Mutating an antibody Fv against a Mycobacteriales reductase domain protein

The target is a reductase C-terminal domain-containing protein from Mycobacteriales.

Target sequence, possibly a single domain: MPWFWSNQGDLRIQIVGVSDGHDDLVVRRSEDRITVLYYRDGVLIAADTVDNPRDHNAAKRALANGQTIDREAAADIEVPLKSLVRPV

Starting Fv, numbered sequentially along each chain: VH: QVQLVQSGSEVKKPGASVKVSCKASGYTSTRILISWVRQAPGQGLEWMGWIYPVIDLTKYGNNLQGRVTVTTDTSTATAYMEVRSLTSDDTAVYYCARADRDVGKPVLDVWGQGTLVTVSS VL: DVVMTQSPLSLPVTLGQPASISCRSSQSLDLDDDDNFLNWFQQRPGQSPRRLIYKVSNRASGVPDRFSGSGSGTTFTLKISRVEAEDVGIYYCMQDLYLSFTFGQGTKVEIK

This is the structural model for those sequences.
């Protein structure tokens, strides 16, 4: 049975930051969405997302404002990343 | 500088499979997407698929009918592309190309030298 | 699938004169705040493709300033302000919306 909706084959992959030099990462994966957060010395430096504009925007804003996202709590995919933004 | 070096040319019979390797050397990055593009003689470029190794994510072009598999061995910085059930229509030069996905980087910025695969009886 | 249509497919040009290649996409290449998913590649005879232009109008490193790109939405143009002998080859547009790459058919540029 074919599935015909405009997004079935169209992965929305978004990136922010420069991942080179990271020493740690967190993968947040649910059925339809993926987020990879890249850290160096506990500070967020980059993020990749697949079909997760909320996580992308949270990471983008944190990086633009010189902030980070709590590394330990970010592993819990039930917690919105927006709520984990904190000063470096 | 980053280089992509591909395995040598191949001659195959219809119904066989071919597996082409693409080894990255020089500059290394964890955020590398490896894409495969083929070009039949006298024809244009056709995207086949890519792999994003950091999350083991793949995407394929629609016209390959599930006959293509791309994989990677991160320990050797090598990507592989396999085409199964070859026909003469699969005769082409097969290129790997990378996208460094860090911010501001263009996609498909480095290309391998190409691998000629000839499918004939 | 996004279909990319180039025109012309064959472009004989005179040395020192301008050349222009059009590319049309079957859907808009604008997405959210990122409006620039159009790329141009050059393939010289016997060589692998190389990037010329990314994000519609940005020249890749080492690309001469005689190459320029423009456009938005579904319509894009590559221009060569003064064609040189080394510009012979096939030029491809490519869209990378959602990293689902599709190429135009190619435009063969020759010196007449």
């Amino acid at each position: 049975m074919p599935w015909f909706w405009s997004n079935q084959g169209d992965l929305r992959i978004q990136i922010v930051g420069v991942s080179d030099g990271h020493d740690d990462l967190v993968v947040r994966r649910s059925e339809d969405r993926i987020t990879v957060l890249y850290y160096r010395d506990g500070v967020l430096i980059a993020a990749d997302t697949v079909d997760n504009p909320r996580d992308h925007n949270a990471a983008k804003r944190a990086l633009a404002n010189g902030q980070t996202i709590d590394r330990e709590a970010a592993a819990d995919i039930e917690v919105p990343l927006k709520s984990l933004v904190r000063p470096v | 500088q980053v280089q992509l070096v591909q395995s040598g040319s191949e001659v195959k019979k219809p119904g066989a499979s071919v597996k082409v390797s693409c080894k990255a050397s020089g500059y290394t990055s964890t955020r590398i997407l490896i894409s495969w593009v083929r070009q039949a003689p006298g024809q244009g470029l056709e995207w086949m698929g890519w792999i994003y190794p950091v999350i083991d994510l793949t995407k394929y072009g629609n016209n390959l009918q599930g006959r293509v598999t791309v994989t990677t061995d991160t320990s050797t910085a090598t990507a592989y592309m396999e085409v199964r059930s070859l026909t003469s229509d699969d005769t082409a030069v097969y290129y790997c190309a990378r996208a460094d996905r860090d911010v501001g980087k263009p996609v498909l910025d480095v290309w391998g030298q190409g691998t000629l695969v000839t499918v004939s009886s | 699938d996004v279909v990319m249509t180039q025109s012309p497919l064959s472009l004989p040009v005179t040395l020192g004169q301008p050349a222009s290649i059009s590319c049309r996409s079957s859907q808009s290449l604008d997405l959210d705040d990122d409006d620039n998913f159009l790329n141009w590649f050059q393939q010289r005879p016997g060589q692998s493709p190389r990037r010329l232009i990314y994000k519609v109008s940005n020249r890749a490193s080492g690309v001469p300033d005689r190459f320029s790109g423009s456009g938005s939405g579904t319509t894009f143009t590559l221009k060569i302000s003064r064609v040189e002998a080394e510009d012979v080859g096939i030029y491809y547009c490519m869209q990378d919306l959602y990293l689902s790459f599709t190429f135009g058919q190619g435009t063969k540029v020759e010196i007449k």

All structures and binding outcomes here are predictions from modeled complexes, not measurements.

The first mutant, VH R31->Y + VH I55->G + VH D102->V, is predicted to be damaging. In the starting design, VH R31 forms a salt bridge with target D48 and hydrogen bonds to the backbone of target V16, G17 and A47. VH D102 hydrogen bonds to target S19, and VH I55 rests against target I34. The replacements remove both charges and a hydrophobic side chain, and the mutant cannot be placed reliably on the target. Any of the three could be responsible.

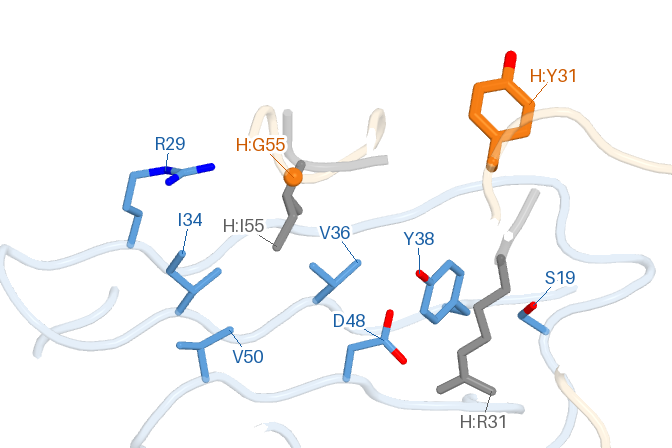
VH R31->Y and VH I55->G overlaid on the earlier pose, with old side chains gray, new ones orange, and target residues including S19, I34, Y38 and D48 blue. The close-ups each come from a single predicted structure, whose polar contacts are dashed; the text goes by what most predictions agree on, which may be fewer bonds.

VH P106->G + VH V107->A underperforms the starting design in silico. Neither original residue touches the target consistently, and the mutant's binding mode is uncertain, so contacts offer no explanation. Losing a proline and a branched side chain together may loosen CDR-H3.

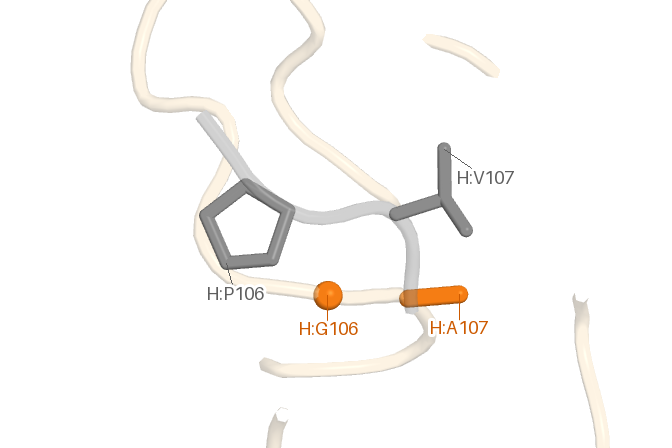
VH P106->G and VH V107->A, with no target residue near enough to draw.

VH T30->S + VH D102->A + VL D32->N is computed to be strongly unfavorable. VH T30 originally lies against target H22, while VL D32 has no stable partner. No dependable complex emerges, but alanine cannot reproduce the side-chain hydrogen bonds from VH D102 to target S19, which makes that mutation a plausible suspect.

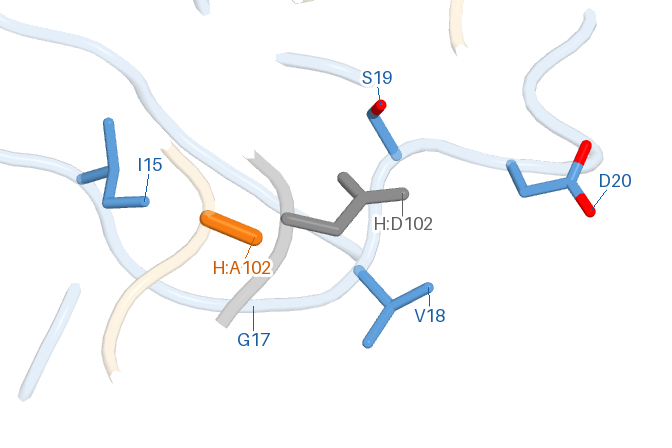
VH D102->A overlaid on the earlier pose, near target V18, S19 and D20.

With VH V103->L + VL Y98->T, the prediction is unfavorable. The valine sits against target V16 and the tyrosine against target D10. Enlarging one and shrinking the other could spoil the fit, though the mutant's placement is too uncertain to tell.

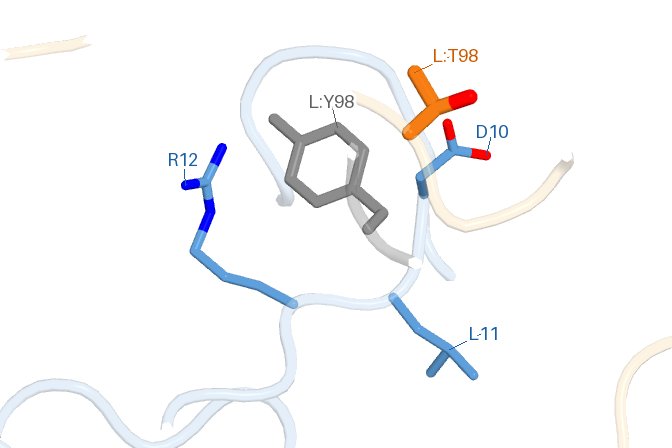
VL Y98->T beside target D10, L11 and R12.

VH R101->V + VH P106->G + VL L99->T outperforms the starting design in silico by a wide margin. VH R101 only grazes target I13 and I15, whereas valine packs against target W3 and I15, a hydrophobic surface that plausibly suits it better than a long, charged side chain. VL 99 trades its contact with target I13 for packing against target F4 and D10, plus hydrogen bonds to that aspartate. VH G106 just brushes target W3.

The whole pose also shifts: VH V107 reaches target W3, VH D102 adds a hydrogen bond to the backbone of target D20, and VH R31 leaves target I15. No single mutation can take the credit, and all three carry forward in the best design so far.

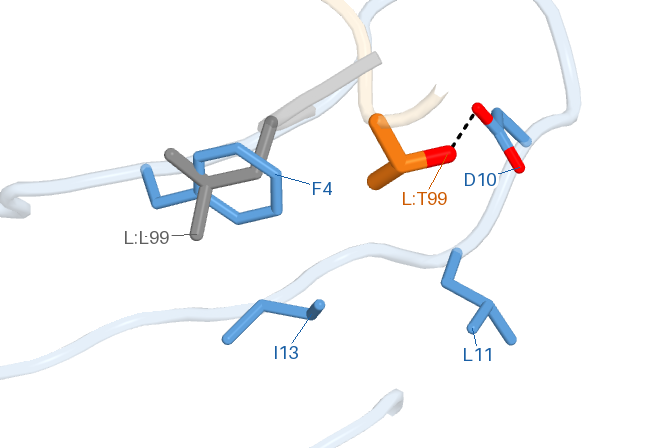
VL L99->T with target F4, D10, L11 and I13.

On that background, VH Y27->E + VH Y52->E is predicted to be severely damaging. VH Y27 hydrogen bonds to target D20, and VH Y52 to target D48. The mutant has no convincing pose, and charge repulsion is a likely reason, since each glutamate would face an aspartate.

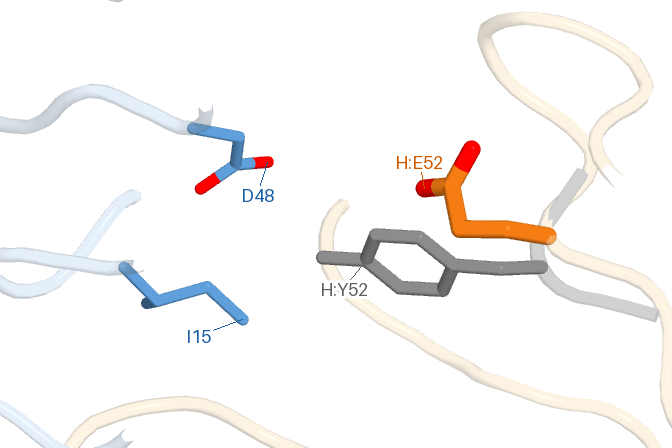
VH Y52->E next to target I15 and D48.

VH V54->I + VH V107->L + VL D96->E is predicted to be tolerated, with no real gain, and is not kept. Isoleucine skims target Y38 and D48 as valine does, and also grazes target L25. VH 107 loses its packing with target W3, and VL 96 its faint touch on target F4. These conservative changes seem to cost little overall.

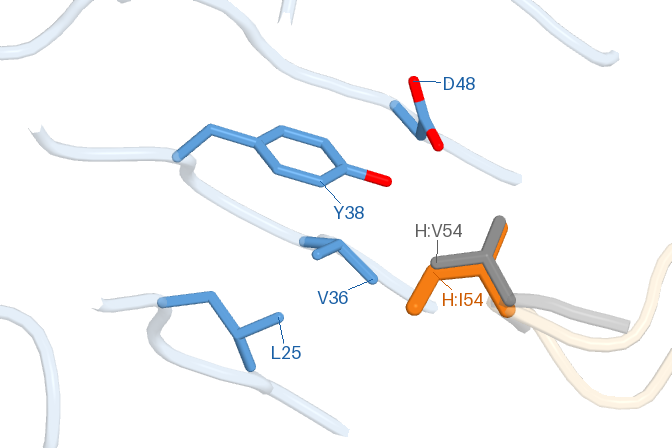
VH V54->I among target L25, V36, Y38 and D48.

The pair VH T30->D + VL Y98->H underperforms the best design so far in silico. Aspartate keeps the contact with target H22 and adds a hydrogen bond, but histidine loses the tyrosine's contact with target S6. Elsewhere, VH V101 moves from target W3 to F4, VH V107 also leaves target W3, and VL T99 loses a hydrogen bond to target D10. These losses may outweigh the local gain.

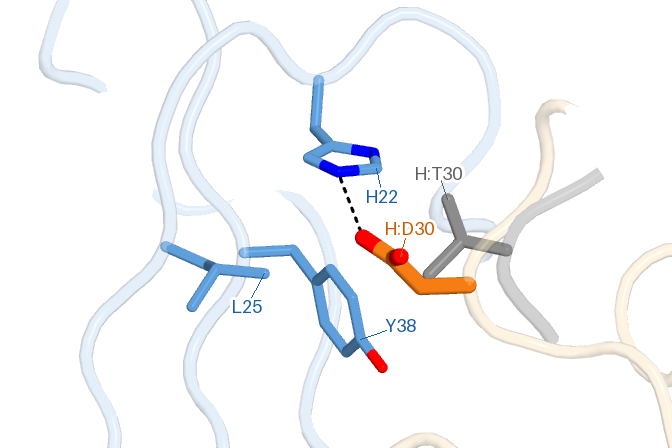
VH T30->D with target H22, L25 and Y38.

For VH Y52->F + VL T99->I, the computed effect is unfavorable. Each mutation removes a hydroxyl group. Phenylalanine gives up the hydrogen bond to target D48 and lies against target I15, while isoleucine leaves target F4 and D10 for W5 and N7. A salt bridge forms between VH D56 and target R29, but the one between VH K59 and target D10 breaks. The new contacts apparently do not make up for the polar partners these target aspartates lose.

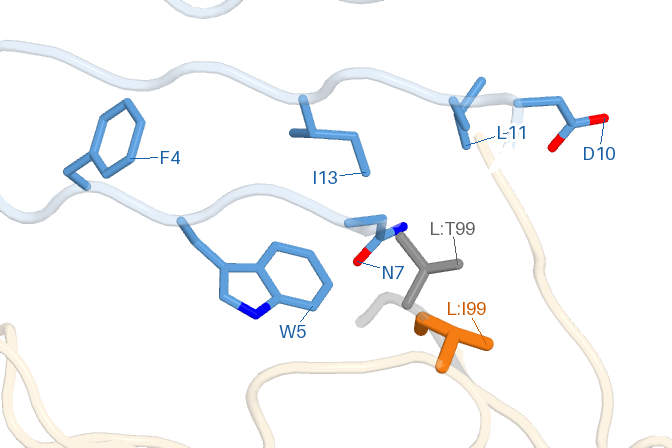
VL T99->I near target F4, W5, N7 and D10.

VH L108->M + VL F37->Y + VL T99->Q comes out about level in silico and is not carried forward. VH 108 has no lasting contact either way, and VL Y37 turns a light touch on target W3 into packing. Glutamine leaves target D10 but hydrogen bonds with the backbone of target Q8 and L11. One polar arrangement may be substituting for another, or the tyrosine may be offsetting a loss.

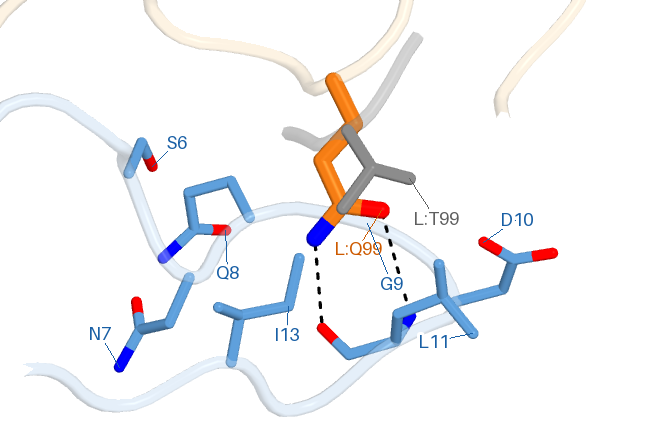
VL T99->Q alongside target Q8, G9, D10 and L11.

VH G106->N + VL L31->I is computed to be highly unfavorable. Asparagine packs against target W3, which glycine only brushes, but neighboring VH V107 loses that ring. Isoleucine drops the leucine's contact with target W5, and VL T99 loses packing and a hydrogen bond at target D10. Added bulk in CDR-H3 or altered branching in CDR-L1 could disturb the fit around the tryptophans.

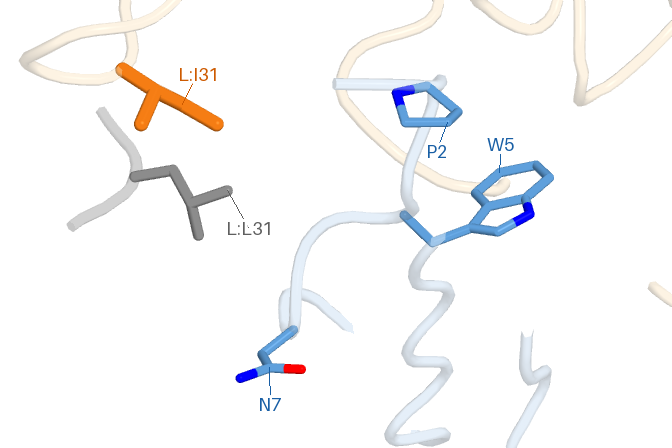
VL L31->I with target P2, W5 and N7.

The mutant VH R31->A + VH V101->P + VH V107->I underperforms heavily in silico, and its position on the target is unresolved. Alanine cannot supply the arginine's salt bridge to target D48 or its hydrogen bonds to the target backbone. The other mutations alter two residues that cover target W3, with proline also constraining the loop, so several causes are possible.

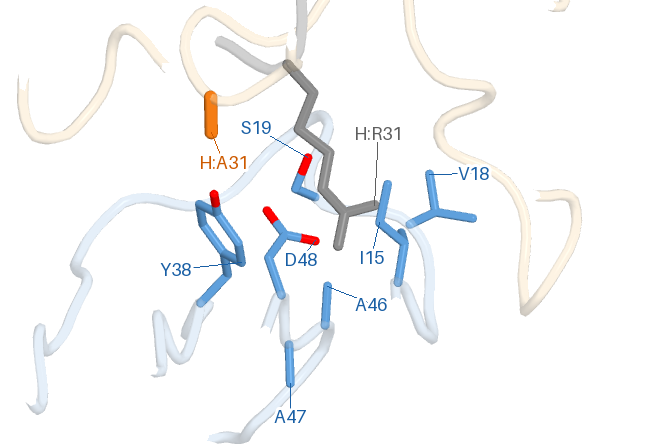
VH R31->A near target S19, Y38, A47 and D48.

VH R31->Q + VH I55->Y + VH D102->N is predicted to be very damaging and yields no trustworthy complex. Glutamine and asparagine remain polar, but glutamine cannot form a salt bridge with target D48, and asparagine is a weaker acceptor for the backbone of target S19 and D20. Charge may therefore matter, although a bulky tyrosine beside target I34 could also be at fault.

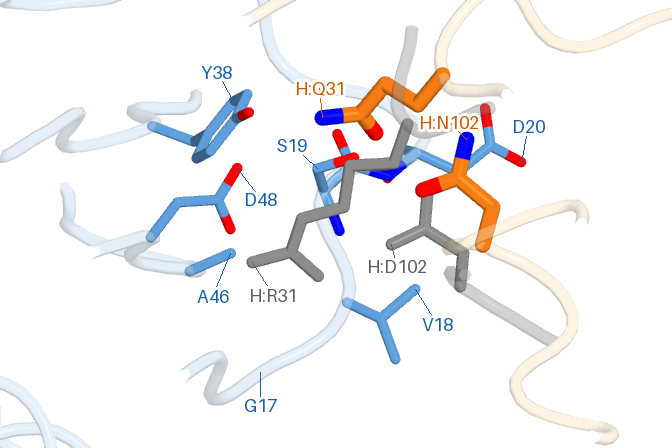
VH R31->Q and VH D102->N overlaid on the earlier pose, with target S19, D20, Y38 and D48.

The computed result for VH T30->M + VH D102->K + VL F37->A is strongly unfavorable. Lysine puts a long hydrogen bond donor where aspartate appears to accept bonds from the backbone of target S19 and D20. The other mutations lengthen the residue beside target H22 and remove a ring near target P2 and W3. With no reliable pose, the mismatch at VH 102 is only a likely contributor.

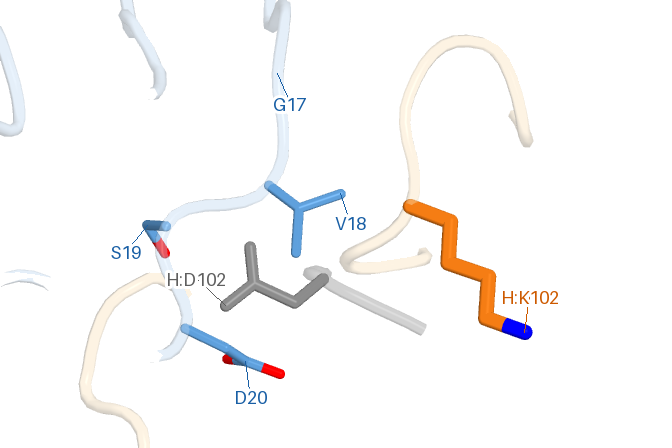
VH D102->K beside target G17, V18, S19 and D20.

VH V107->A + VL D32->S is predicted to be advantageous, and both mutations join the best design so far. Alanine still touches target W3, while VH V101 gains a backbone-to-backbone hydrogen bond with that tryptophan and VL D96 now packs against it. VL T99 loses its packing with target D10. A smaller side chain may let the tryptophan settle closer, though VL S32 could contribute without a stable contact of its own. Notice that VH G106 and VH A107, unfavorable together in the starting design, now coexist, so their effect seems to depend on the surrounding sequence.

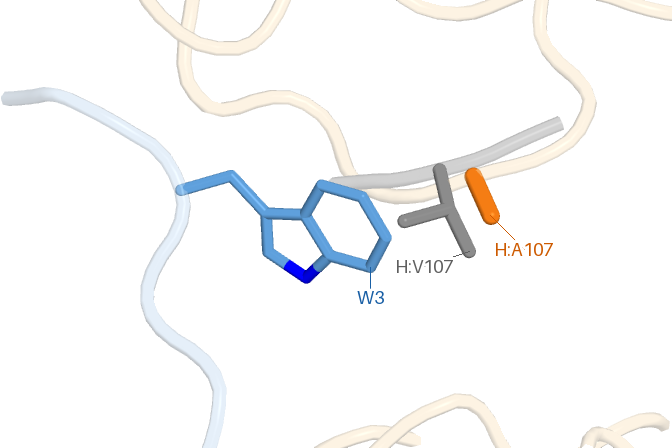
VH V107->A next to target W3.

Against this updated design, VH T30->Q + VH V54->F underperforms sharply in silico. Glutamine retains the contact with target H22. VH V54 by now rests on target Y38, whereas phenylalanine reaches target L25 and V36, and VH I55 loses its own contact with target V36. The ring may crowd its neighbor, but these modest changes do not fully explain so large a drop.

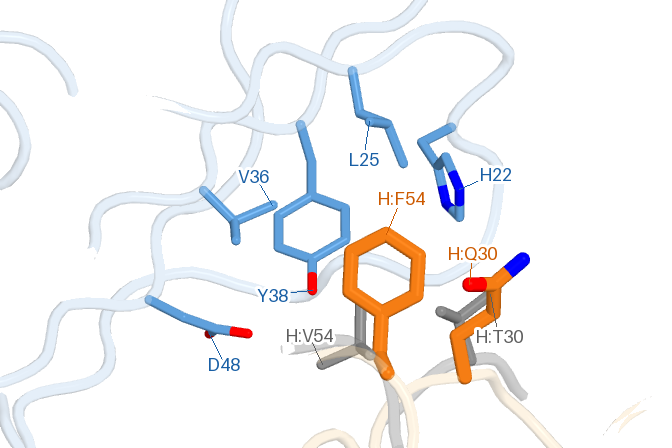
VH V54->F and VH T30->Q with target H22, L25, V36 and Y38.

VL D33->N + VL D34->G is computed to be roughly neutral and is not retained. Neither position engages the target steadily before or after, which may be why both charges are dispensable. Elsewhere, VH L33 and VH W50 switch from target W5 to F4, exchanging one aromatic partner for another.

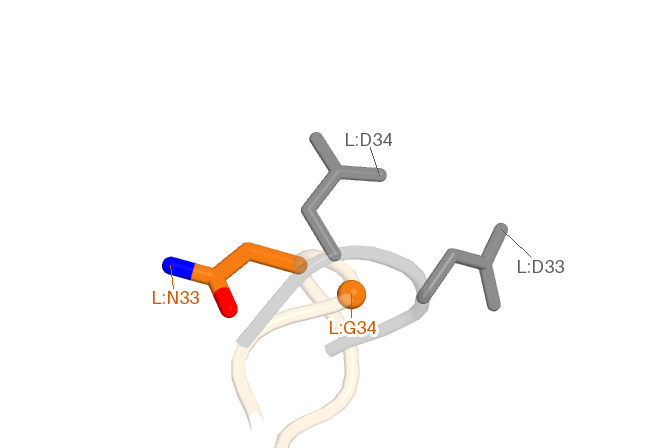
VL D33->N and VL D34->G, with the earlier binder overlaid on the new pose and no target residue within drawing range.

VH L57->D + VH G106->A + VL L31->F is predicted to be severely damaging. Aspartate exchanges hydrophobic packing against target I13 for a salt bridge with target R12. Alanine loses the glycine's light touch on target W3, and phenylalanine gains target W5 and N7. Meanwhile, VH I55 slides from target I34 and V36 to I13, and VH T30 leaves target H22. This rearrangement may cost more than the new contacts return.

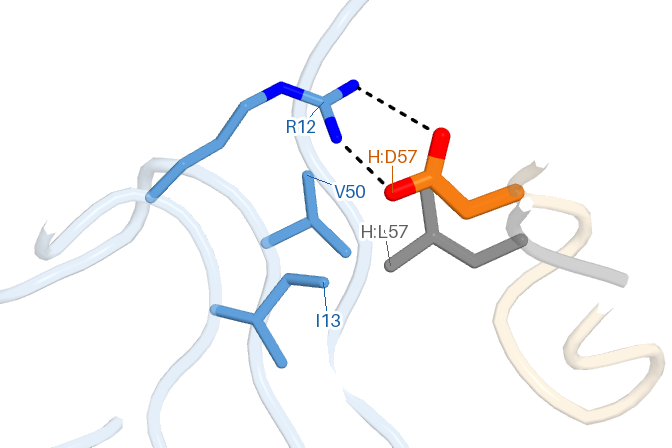
VH L57->D near target R12, I13 and V50.

The best design overall carries VH R101->V + VH P106->G + VH V107->A + VL D32->S + VL L99->T. It far outperforms the starting design in silico, and its interface is predicted with moderate confidence.

Final sequence: VH: QVQLVQSGSEVKKPGASVKVSCKASGYTSTRILISWVRQAPGQGLEWMGWIYPVIDLTKYGNNLQGRVTVTTDTSTATAYMEVRSLTSDDTAVYYCARADVDVGKGALDVWGQGTLVTVSS VL: DVVMTQSPLSLPVTLGQPASISCRSSQSLDLSDDDNFLNWFQQRPGQSPRRLIYKVSNRASGVPDRFSGSGSGTTFTLKISRVEAEDVGIYYCMQDLYTSFTFGQGTKVEIK

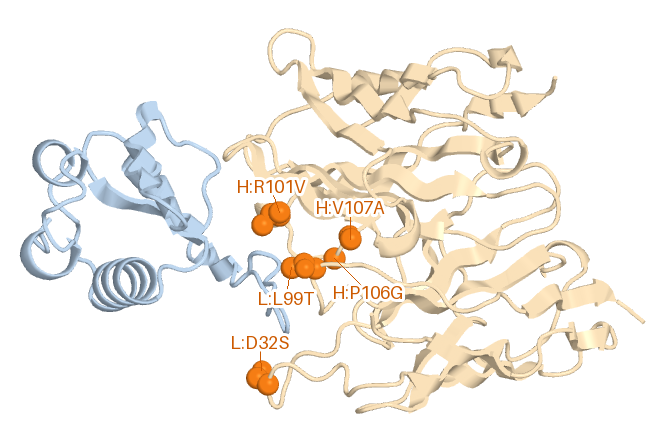
The final complex, with the target pale blue, the binder pale orange and side chains that differ from the start as orange spheres.

The predictions favor a binder that keeps a set of polar anchors: arginine at VH 31 for target D48 and the nearby backbone, tyrosine at VH 52 for the same aspartate, and aspartate at VH 102 for target S19 and the backbone of D20. Every mutant that changes one of these underperforms, although none changes it alone. VH K59 adds a salt bridge to target D10.

They also favor a close fit around target W3, with compact residues in CDR-H3 (VH V101, G106 and A107) and further packing from VH L33 and from VL F37, D96 and F101. In CDR-H2, the preferred design has aliphatic side chains at VH 54, 55 and 57 against target Y38, I34, V36 and I13, while VH W50 covers target W5 and I13. At VL 99, polar threonine or glutamine appears acceptable, though the partners vary and the threonine ends up against target N7.

The changes to avoid, each inferred from combined mutations, are acids facing target D20 or D48, loss or reversal of charge at the anchors, an aromatic ring at VH 54, an acid at VH 57, and replacement of the glycine at VH 106. An extra hydrogen bond or salt bridge brings no predicted benefit in the mutants where established packing around target W3 or I34 is lost along with it.